# Designing a minibinder for a COMM domain-containing protein

A binding site that mixes hydrophobic and charged groups poses a chemical dilemma: covering the nonpolar surface is favorable, but burying a nearby charge without a partner is costly. This site, on a COMM domain-containing protein from Planctomycetia, spread such a mixture across helices, strands and loops. All structures and changes in binding described here were computed, not measured.

Target sequence: MAARKLILGKPPFRLLADHLAQDDDFLHDVKPIIDLDEELYSQLAARLAQSDSFLSHANLAAIAERYVGSDSSRIATIICRIGEIVHGADMNATDAMNALAKSIETKTESLAVSDRHKLVERLRRLVIEPIGIAKHYKARELVDATGAELDSFRIICDIRPIFDRQRERIDGALPLTILRFEYSTPDGESDVVEFRVTEQQIGQLEEKISDAKLKLRVIKELMSRQDIPIPETTSTMTMGE

Starting binder, 79 residues: DEELREEIRRAVRRLARRARRRRRRDYGPDPPFSGTFYFWARLLDDDDDDDFVVDFAVPGGRATAYTEGGDIYIFIKVR

Modelled complex:
Amino acid sequence: MAARKLILGKPPFRLLADHLAQDDDFLHDVKPIIDLDEELYSQLAARLAQSDSFLSHANLAAIAERYVGSDSSRIATIICRIGEIVHGADMNATDAMNALAKSIETKTESLAVSDRHKLVERLRRLVIEPIGIAKHYKARELVDATGAELDSFRIICDIRPIFDRQRERIDGALPLTILRFEYSTPDGESDVVEFRVTEQQIGQLEEKISDAKLKLRVIKELMSRQDIPIPETTSTMTMGE
Amino acid sequence: DEELREEIRRAVRRLARRARRRRRRDYGPDPPFSGTFYFWARLLDDDDDDDFVVDFAVPGGRATAYTEGGDIYIFIKVR
Repeated sequence: MAARKLILGKPPFRLLADHLAQDDDFLHDVKPIIDLDEELYSQLAARLAQSDSFLSHANLAAIAERYVGSDSSRIATIICRIGEIVHGADMNATDAMNALAKSIETKTESLAVSDRHKLVERLRRLVIEPIGIAKHYKARELVDATGAELDSFRIICDIRPIFDRQRERIDGALPLTILRFEYSTPDGESDVVEFRVTEQQIGQLEEKISDAKLKLRVIKELMSRQDIPIPETTSTMTMGE
Repeated sequence: DEELREEIRRAVRRLARRARRRRRRDYGPDPPFSGTFYFWARLLDDDDDDDFVVDFAVPGGRATAYTEGGDIYIFIKVR
């Protein structure tokens, strides 16, 4: 049997759309969009359409809080999830939303037809019409195309005994320090690399980190003076996930 | 058969871990969002066209893999 080749790519969006339209978890997740009061929905949609900012989850939640209160985080999450799905499709986002709409209207038997139409209309206005959502996902795509992502790191401090020839006593011990990095590539491959480091090298790393923080502050101040926004697209995952 | 199923499981678990890491990147770790993250992946397989469906658990969710047109399509749901 010939070796199988795993190549990750964007699948035909229509298959995902048909699957989502019949998935009970997806339908449960979008119900707050259906149930949103018409006046509040219209005000939220208008507000999002007027924004020229990058609309991250945090930005969307902050905007939505003014209109829907305690549901703002859930609404923002749903908008972001559907935004990621349609803006990441193998076609332009309008065509992807049309495919999702067709799947919902033809295959979502658990929703009344009027609710299917309402859902589709509201998703278009909340997800496609705001340019800030498209801008956000374009920025994310640029970050995701840039090299491997550092997922976590640890510094391991160990002591290794040195035994005598007969292993009857310990002649001494070596302190060992190991930097362990976990990373992933854009293709989803992940790996670990470990470096044995000296105490002097730990000190050098501390100096380099301090220097980098100063450089980042200067860069952020320059962007601010030039009115160039820095979207919330770069983050480091915390250790211990 | 069993070798293909195991290759798919390994690939899907890798993708599910990536999806969970991106969830934490995008939404933070402290208040977990309720709901399900969705993504879709494609495996290219040009040797064998046997139809099958595999449904199994992954870290944080479930995955379904099936064949169509000589390709393997994977739907992954994670929290």

The binder's helix faced Leu6, Leu8 and several charged residues of the target, while its strands reached target Pro11, Leu15, Leu20 and Arg81. Each candidate was made from the running best, initially this starting design, and compared with it.

## The loop after the helix and the neighboring strands

The first candidate, F33H, matched the running best in predicted binding and was set aside. Binder Phe33, in the loop after the helix, had packed against target Thr77, whereas the more polar histidine found no lasting partner. Binder Tyr66 gained a hydrogen bond to target His19, without net benefit.

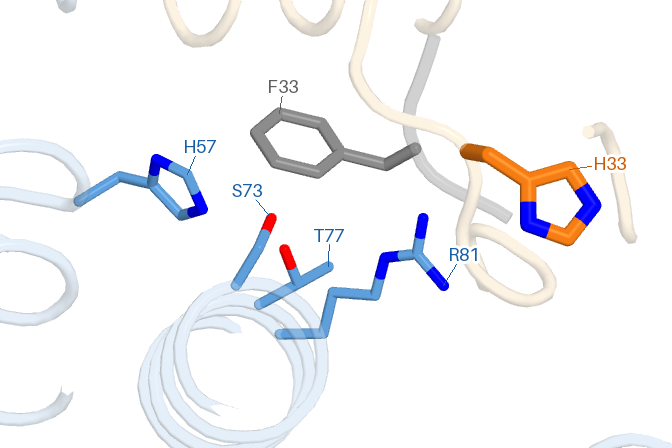
F33H near target His57, Ser73, Thr77 and Arg81, with the old side chain gray, the new one orange and target residues blue. Throughout, dashed lines are the polar contacts of just the one model drawn; the text goes by what most predictions agree on, which may be fewer bonds.

L4R/D26G/K77M appeared in the model to impair binding severely, leaving no reliable pose. In the binder's helix, Leu4 had lain against target Arg4, and Asp26 had paired with target Arg140. Binder Lys77, on the last strand, had bridged target Asp23 and Asp25. Lost ion pairs and a new repulsion were plausible causes, but could not be separated.

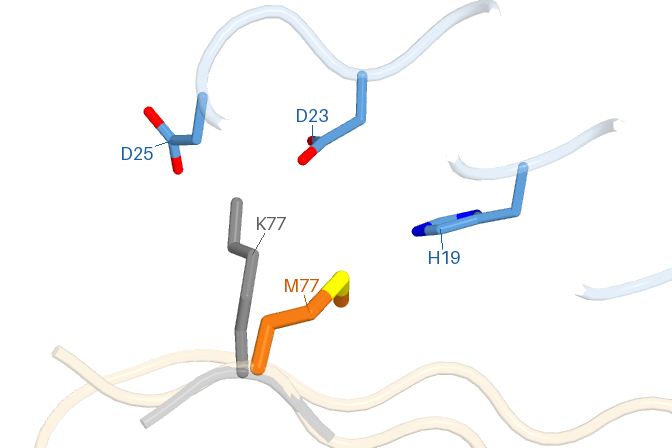
K77M near target His19, Asp23 and Asp25.

F37A seemed inconsequential for predicted binding and was not kept. Alanine gave up the packing of binder Phe37, on the first strand, against target Arg81, suggesting that the ring was dispensable.

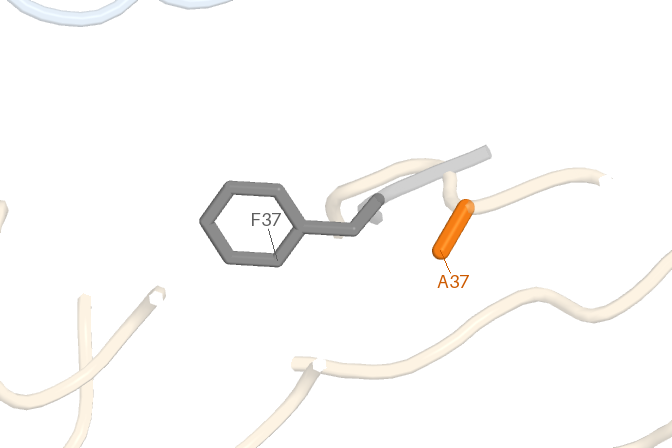
F37A, with the old binder superposed on the new pose and no target residue near enough to draw.

The F33E/L44D/D48A candidate was predicted to bind about as well as the running best, which stayed. Neither Glu33 nor Ala48 of the binder held a steady contact. Binder Asp44, in a loop, retained leucine's packing on target Ile7 and added packing and a backbone hydrogen bond with target Lys5. Gains and losses may have cancelled.

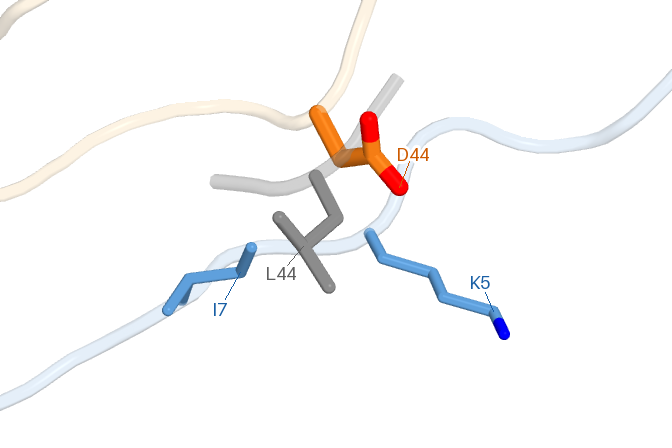
L44D beside target Lys5 and Ile7.

With G35V, predicted binding was unaffected, and the replacement was not adopted. Binder Gly35, on the first strand, had only grazed target Arg81; valine packed against it. Elsewhere, the salt bridge from binder Arg14 to target Glu189 disappeared, perhaps offsetting the gain.

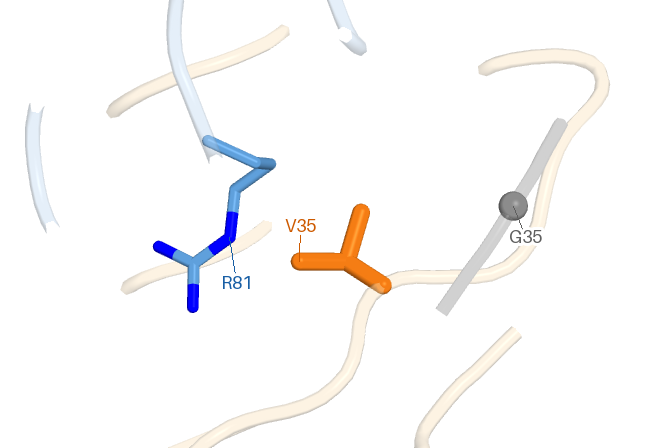
G35V beside target Arg81, with the old binder superposed on the new pose.

Taking on F37Q/D47L/Y73V brought no predicted change in binding, so the running best stood. Binder Gln37 lost the packing on target Arg81, and position 47 remained without a partner. On the last strand, Tyr73 had covered target Pro12 and Leu15, but the shorter valine scarcely reached the latter. A new salt bridge from binder Arg22 to target Glu149 may have compensated.

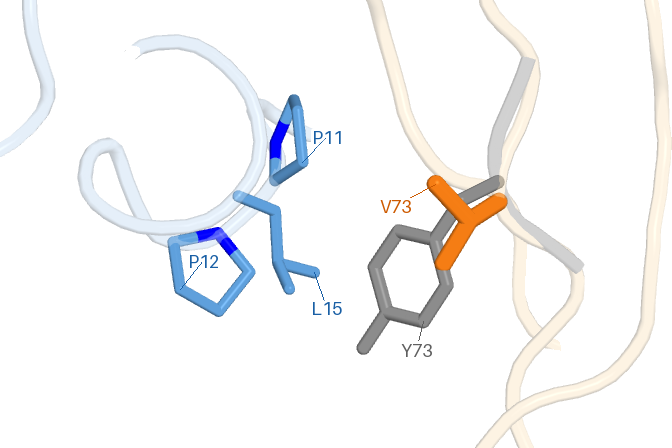
Y73V near target Pro11, Pro12 and Leu15.

## The margins of the interface

L43G equaled the running best in the computed comparison and was passed over. Removing this side chain from the binder's first strand nearly abolished its contact with target Leu6, and binder Leu44 let go of target Ile7. The contacts did not explain why this cost so little.

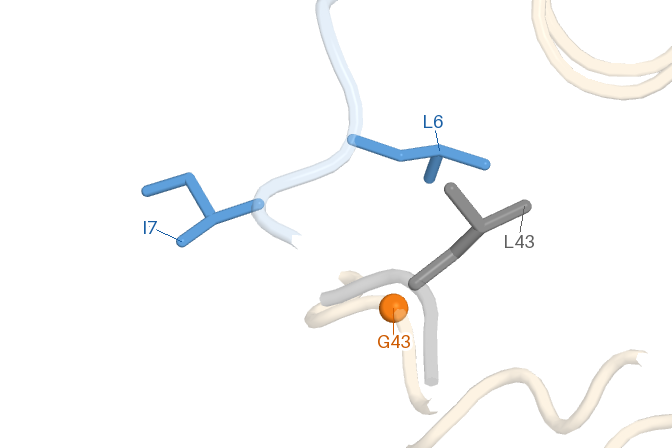
L43G near target Leu6 and Ile7.

When modeled, R14N appeared to leave binding unaffected and was also set aside. From the binder's helix, Arg14 had packed and paired with target Glu189, which the short, neutral asparagine merely brushed. The ion pair was perhaps worth little because water competes well for such charges.

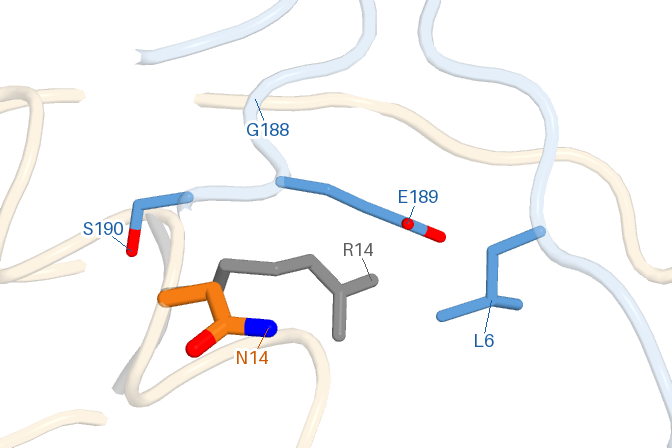
R14N near target Leu6, Gly188, Glu189 and Ser190.

E68V seemed to make no difference to predicted binding and was not retained. Neither glutamate nor valine, on the binder's third strand, engaged the target consistently in this pose.

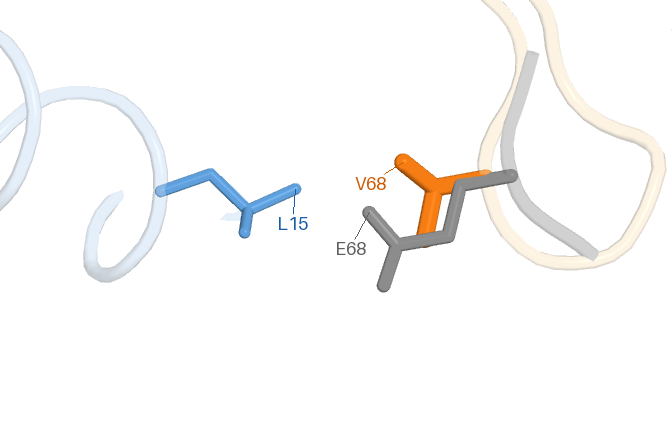
E68V near target Leu15.

## The surface around target Thr77 and Arg81

The G35D candidate was expected to bind about as avidly as the running best, which remained. Unlike glycine, binder Asp35 both packed against target Arg81 and formed a salt bridge with it. The cost of stripping water from the charges may have consumed the benefit.

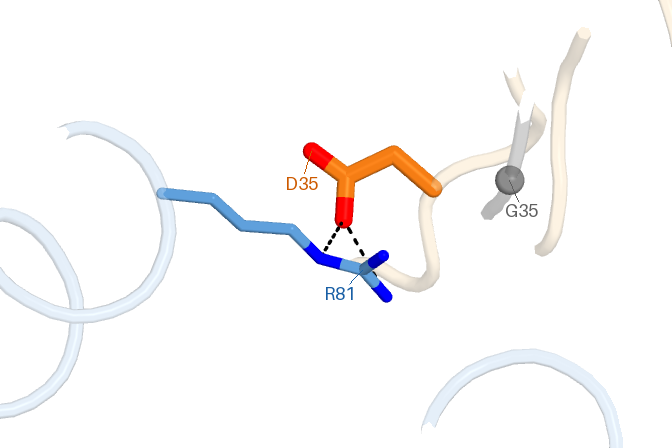
G35D beside target Arg81, with the old binder superposed on the new pose.

With F33E alone, predicted binding improved, and this candidate became the running best. Binder Glu33 lost the ring's packing on target Thr77 and made no steady contact itself. However, binder Arg22 now paired with target Glu84, and binder Thr36 hydrogen-bonded to target Asp29. The benefit may have been indirect, or reflected attraction to the nearby target arginines, which histidine could not offer. Its earlier companions, L44D/D48A, had apparently masked it.

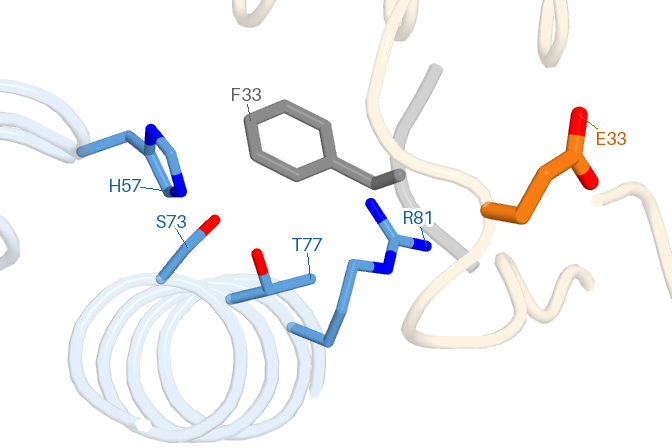
F33E near target His57, Ser73, Thr77 and Arg81.

Adding P31H led to a predicted loss of binding, and it was rejected. Binder Pro31 had no regular partner, while histidine packed against and hydrogen-bonded to target Thr77. Yet binder Tyr38 lost its packing on target Ile85. In this setting, the new contact may not have repaid that loss and the removal of a loop-stiffening proline.

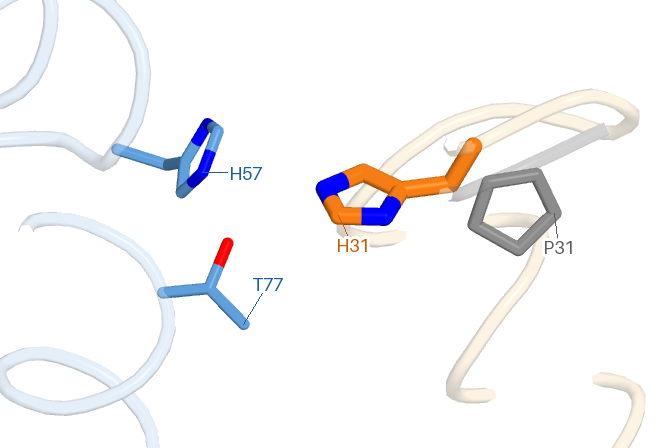
P31H near target His57 and Thr77.

The set P31H/G35V/I72L outperformed the running best in the prediction, and all three replacements were carried forward. Binder His31 again engaged target Thr77, Val35 packed on target Arg81, and Leu72, like the isoleucine before it, only skimmed target Leu6. The pose shifted, bringing binder Glu3, Leu4 and Glu7 against target Lys5. Since neither P31H nor G35V had helped singly, the combination may have suited the new pose, though I72L was never tested alone.

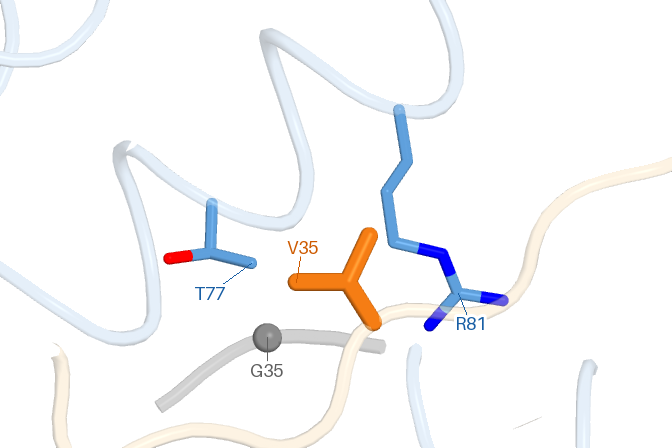
G35V near target Thr77 and Arg81, with the old binder superposed on the new pose.

## The binder's helix and outer strands

Modeling D26K/Y73F/K77Y indicated severely impaired binding, with no dependable pose. Binder Asp26 had paired with target Arg140, which lysine would be expected to repel. Binder Tyr73 had packed on target Leu15 and His19, while Lys77 had no steady partner at this stage. Charge reversal was a reasonable suspect, though not an isolated one.

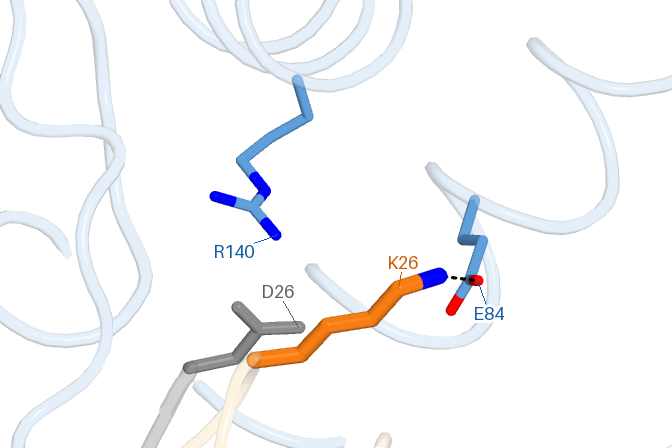
D26K near target Glu84 and Arg140.

A11L seemed neutral for predicted binding and was left out. Despite its greater size, leucine in the binder's helix made only the same glancing contact with target Leu6. Binder Leu43 gained packing on that residue, but the helix lost its hold on target Lys5.

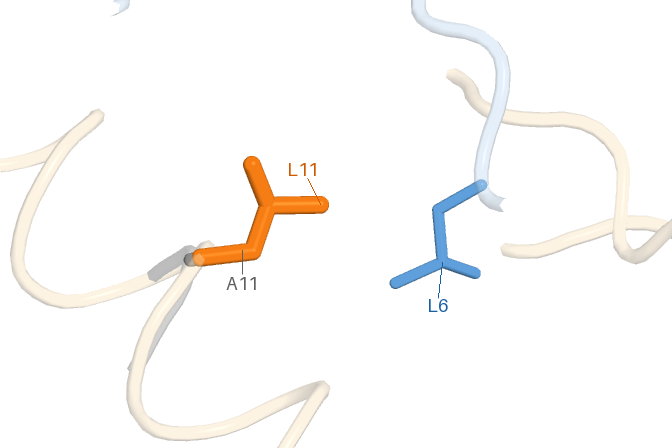
A11L beside target Leu6.

The E3Y/R18N/G28V candidate was predicted to bind far less avidly than the running best, and no credible pose emerged. Binder Glu3 had packed on target Lys5, and Arg18 had hydrogen-bonded to the backbone of target Pro186, a reach that asparagine might not manage. Binder Gly28 had no steady contact, but valine could have strained the turn out of the helix. Any of these might have contributed.

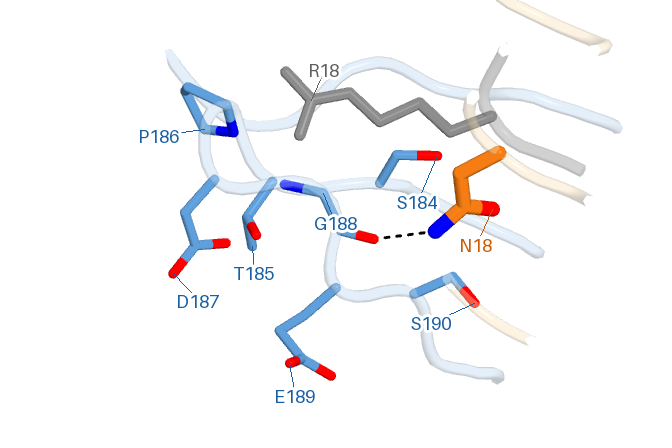
R18N near the target segment from Ser184 to Ser190, including Pro186.

With Y73L, predicted binding improved greatly, giving a new running best. Binder Tyr73 had rested on target Leu15 and His19; leucine packed against target Pro11, Leu16 and His19. It probably fitted this hydrophobic patch better than a broad ring, while offering reach that valine had lacked. Elsewhere, binder His31 gained packing on target His57, and Glu33 a hydrogen bond to target Ser73.

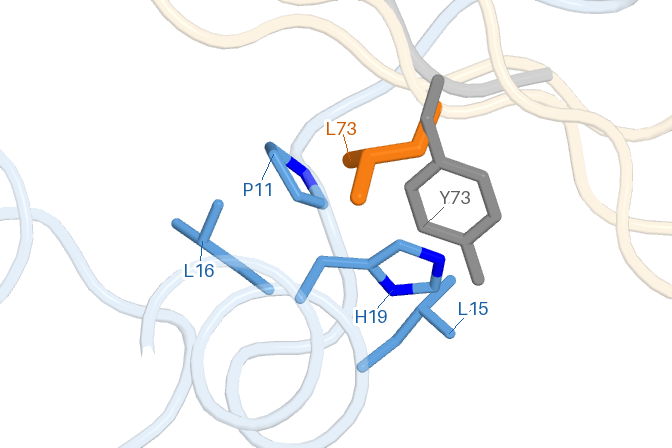
Y73L among target Pro11, Leu15, Leu16 and His19.

Introducing Y27H/D45K/E68K caused a large predicted loss of binding, and the candidate was discarded. Binder His27, at the helix end, kept tyrosine's contacts with target His57, Thr77 and Cys80. Binder Lys45 lost aspartate's slight contact with target Lys5, and Lys68 lost the hydrogen bond that glutamate by then made to target His19. The newly gained contacts of binder His31 and Glu33 also vanished. No single replacement could be blamed.

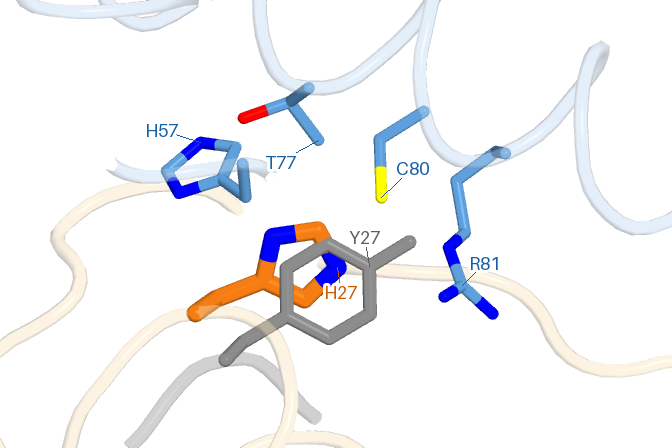
Y27H near target His57, Thr77, Cys80 and Arg81.

## What this target wants from a binder

The best design overall carried P31H/F33E/G35V/I72L/Y73L. It had a confidently modeled interface and was predicted to bind far better than the starting design.

Final binder: DEELREEIRRAVRRLARRARRRRRRDYGPDHPESVTFYFWARLLDDDDDDDFVVDFAVPGGRATAYTEGGDLLIFIKVR

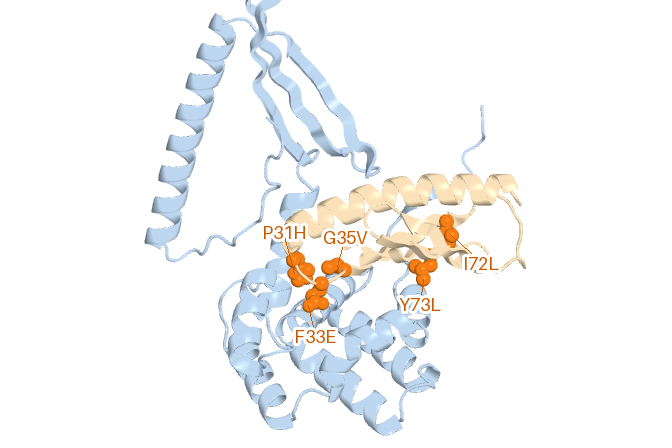
The final complex, with the target pale blue, the binder pale orange and the side chains that differ from the start as orange spheres.

The predictions most clearly favored a medium-sized aliphatic side chain, leucine, at binder position 73, against target Pro11, Leu16 and His19. Aromatic binder residues Tyr38, Trp40 and Phe75 extended this packing over target Pro12, Leu20 and Ile85, although they were never varied. Binder Trp40, Arg42 and Leu44 formed backbone hydrogen bonds along the target segment from Lys5 to Gly9.

Near target Thr77, the predictions favored glutamate over phenylalanine at binder position 33. Histidine at 31 and valine at 35 were favored only together and with Leu72. Binder positions 11, 14, 37 and 43 tolerated the single replacements tried, and an added contact did not by itself ensure better predicted binding.

More tentatively, the predictions favored keeping an acid at binder position 26 opposite target Arg140, a long hydrogen-bond donor at 18, tyrosine at 27, glutamate at 68 and lysine at 77 near target Asp25. That evidence came from grouped replacements, which also argued for avoiding new positive charges opposite the target's arginines and lysines, and for avoiding bulk at binder Gly28.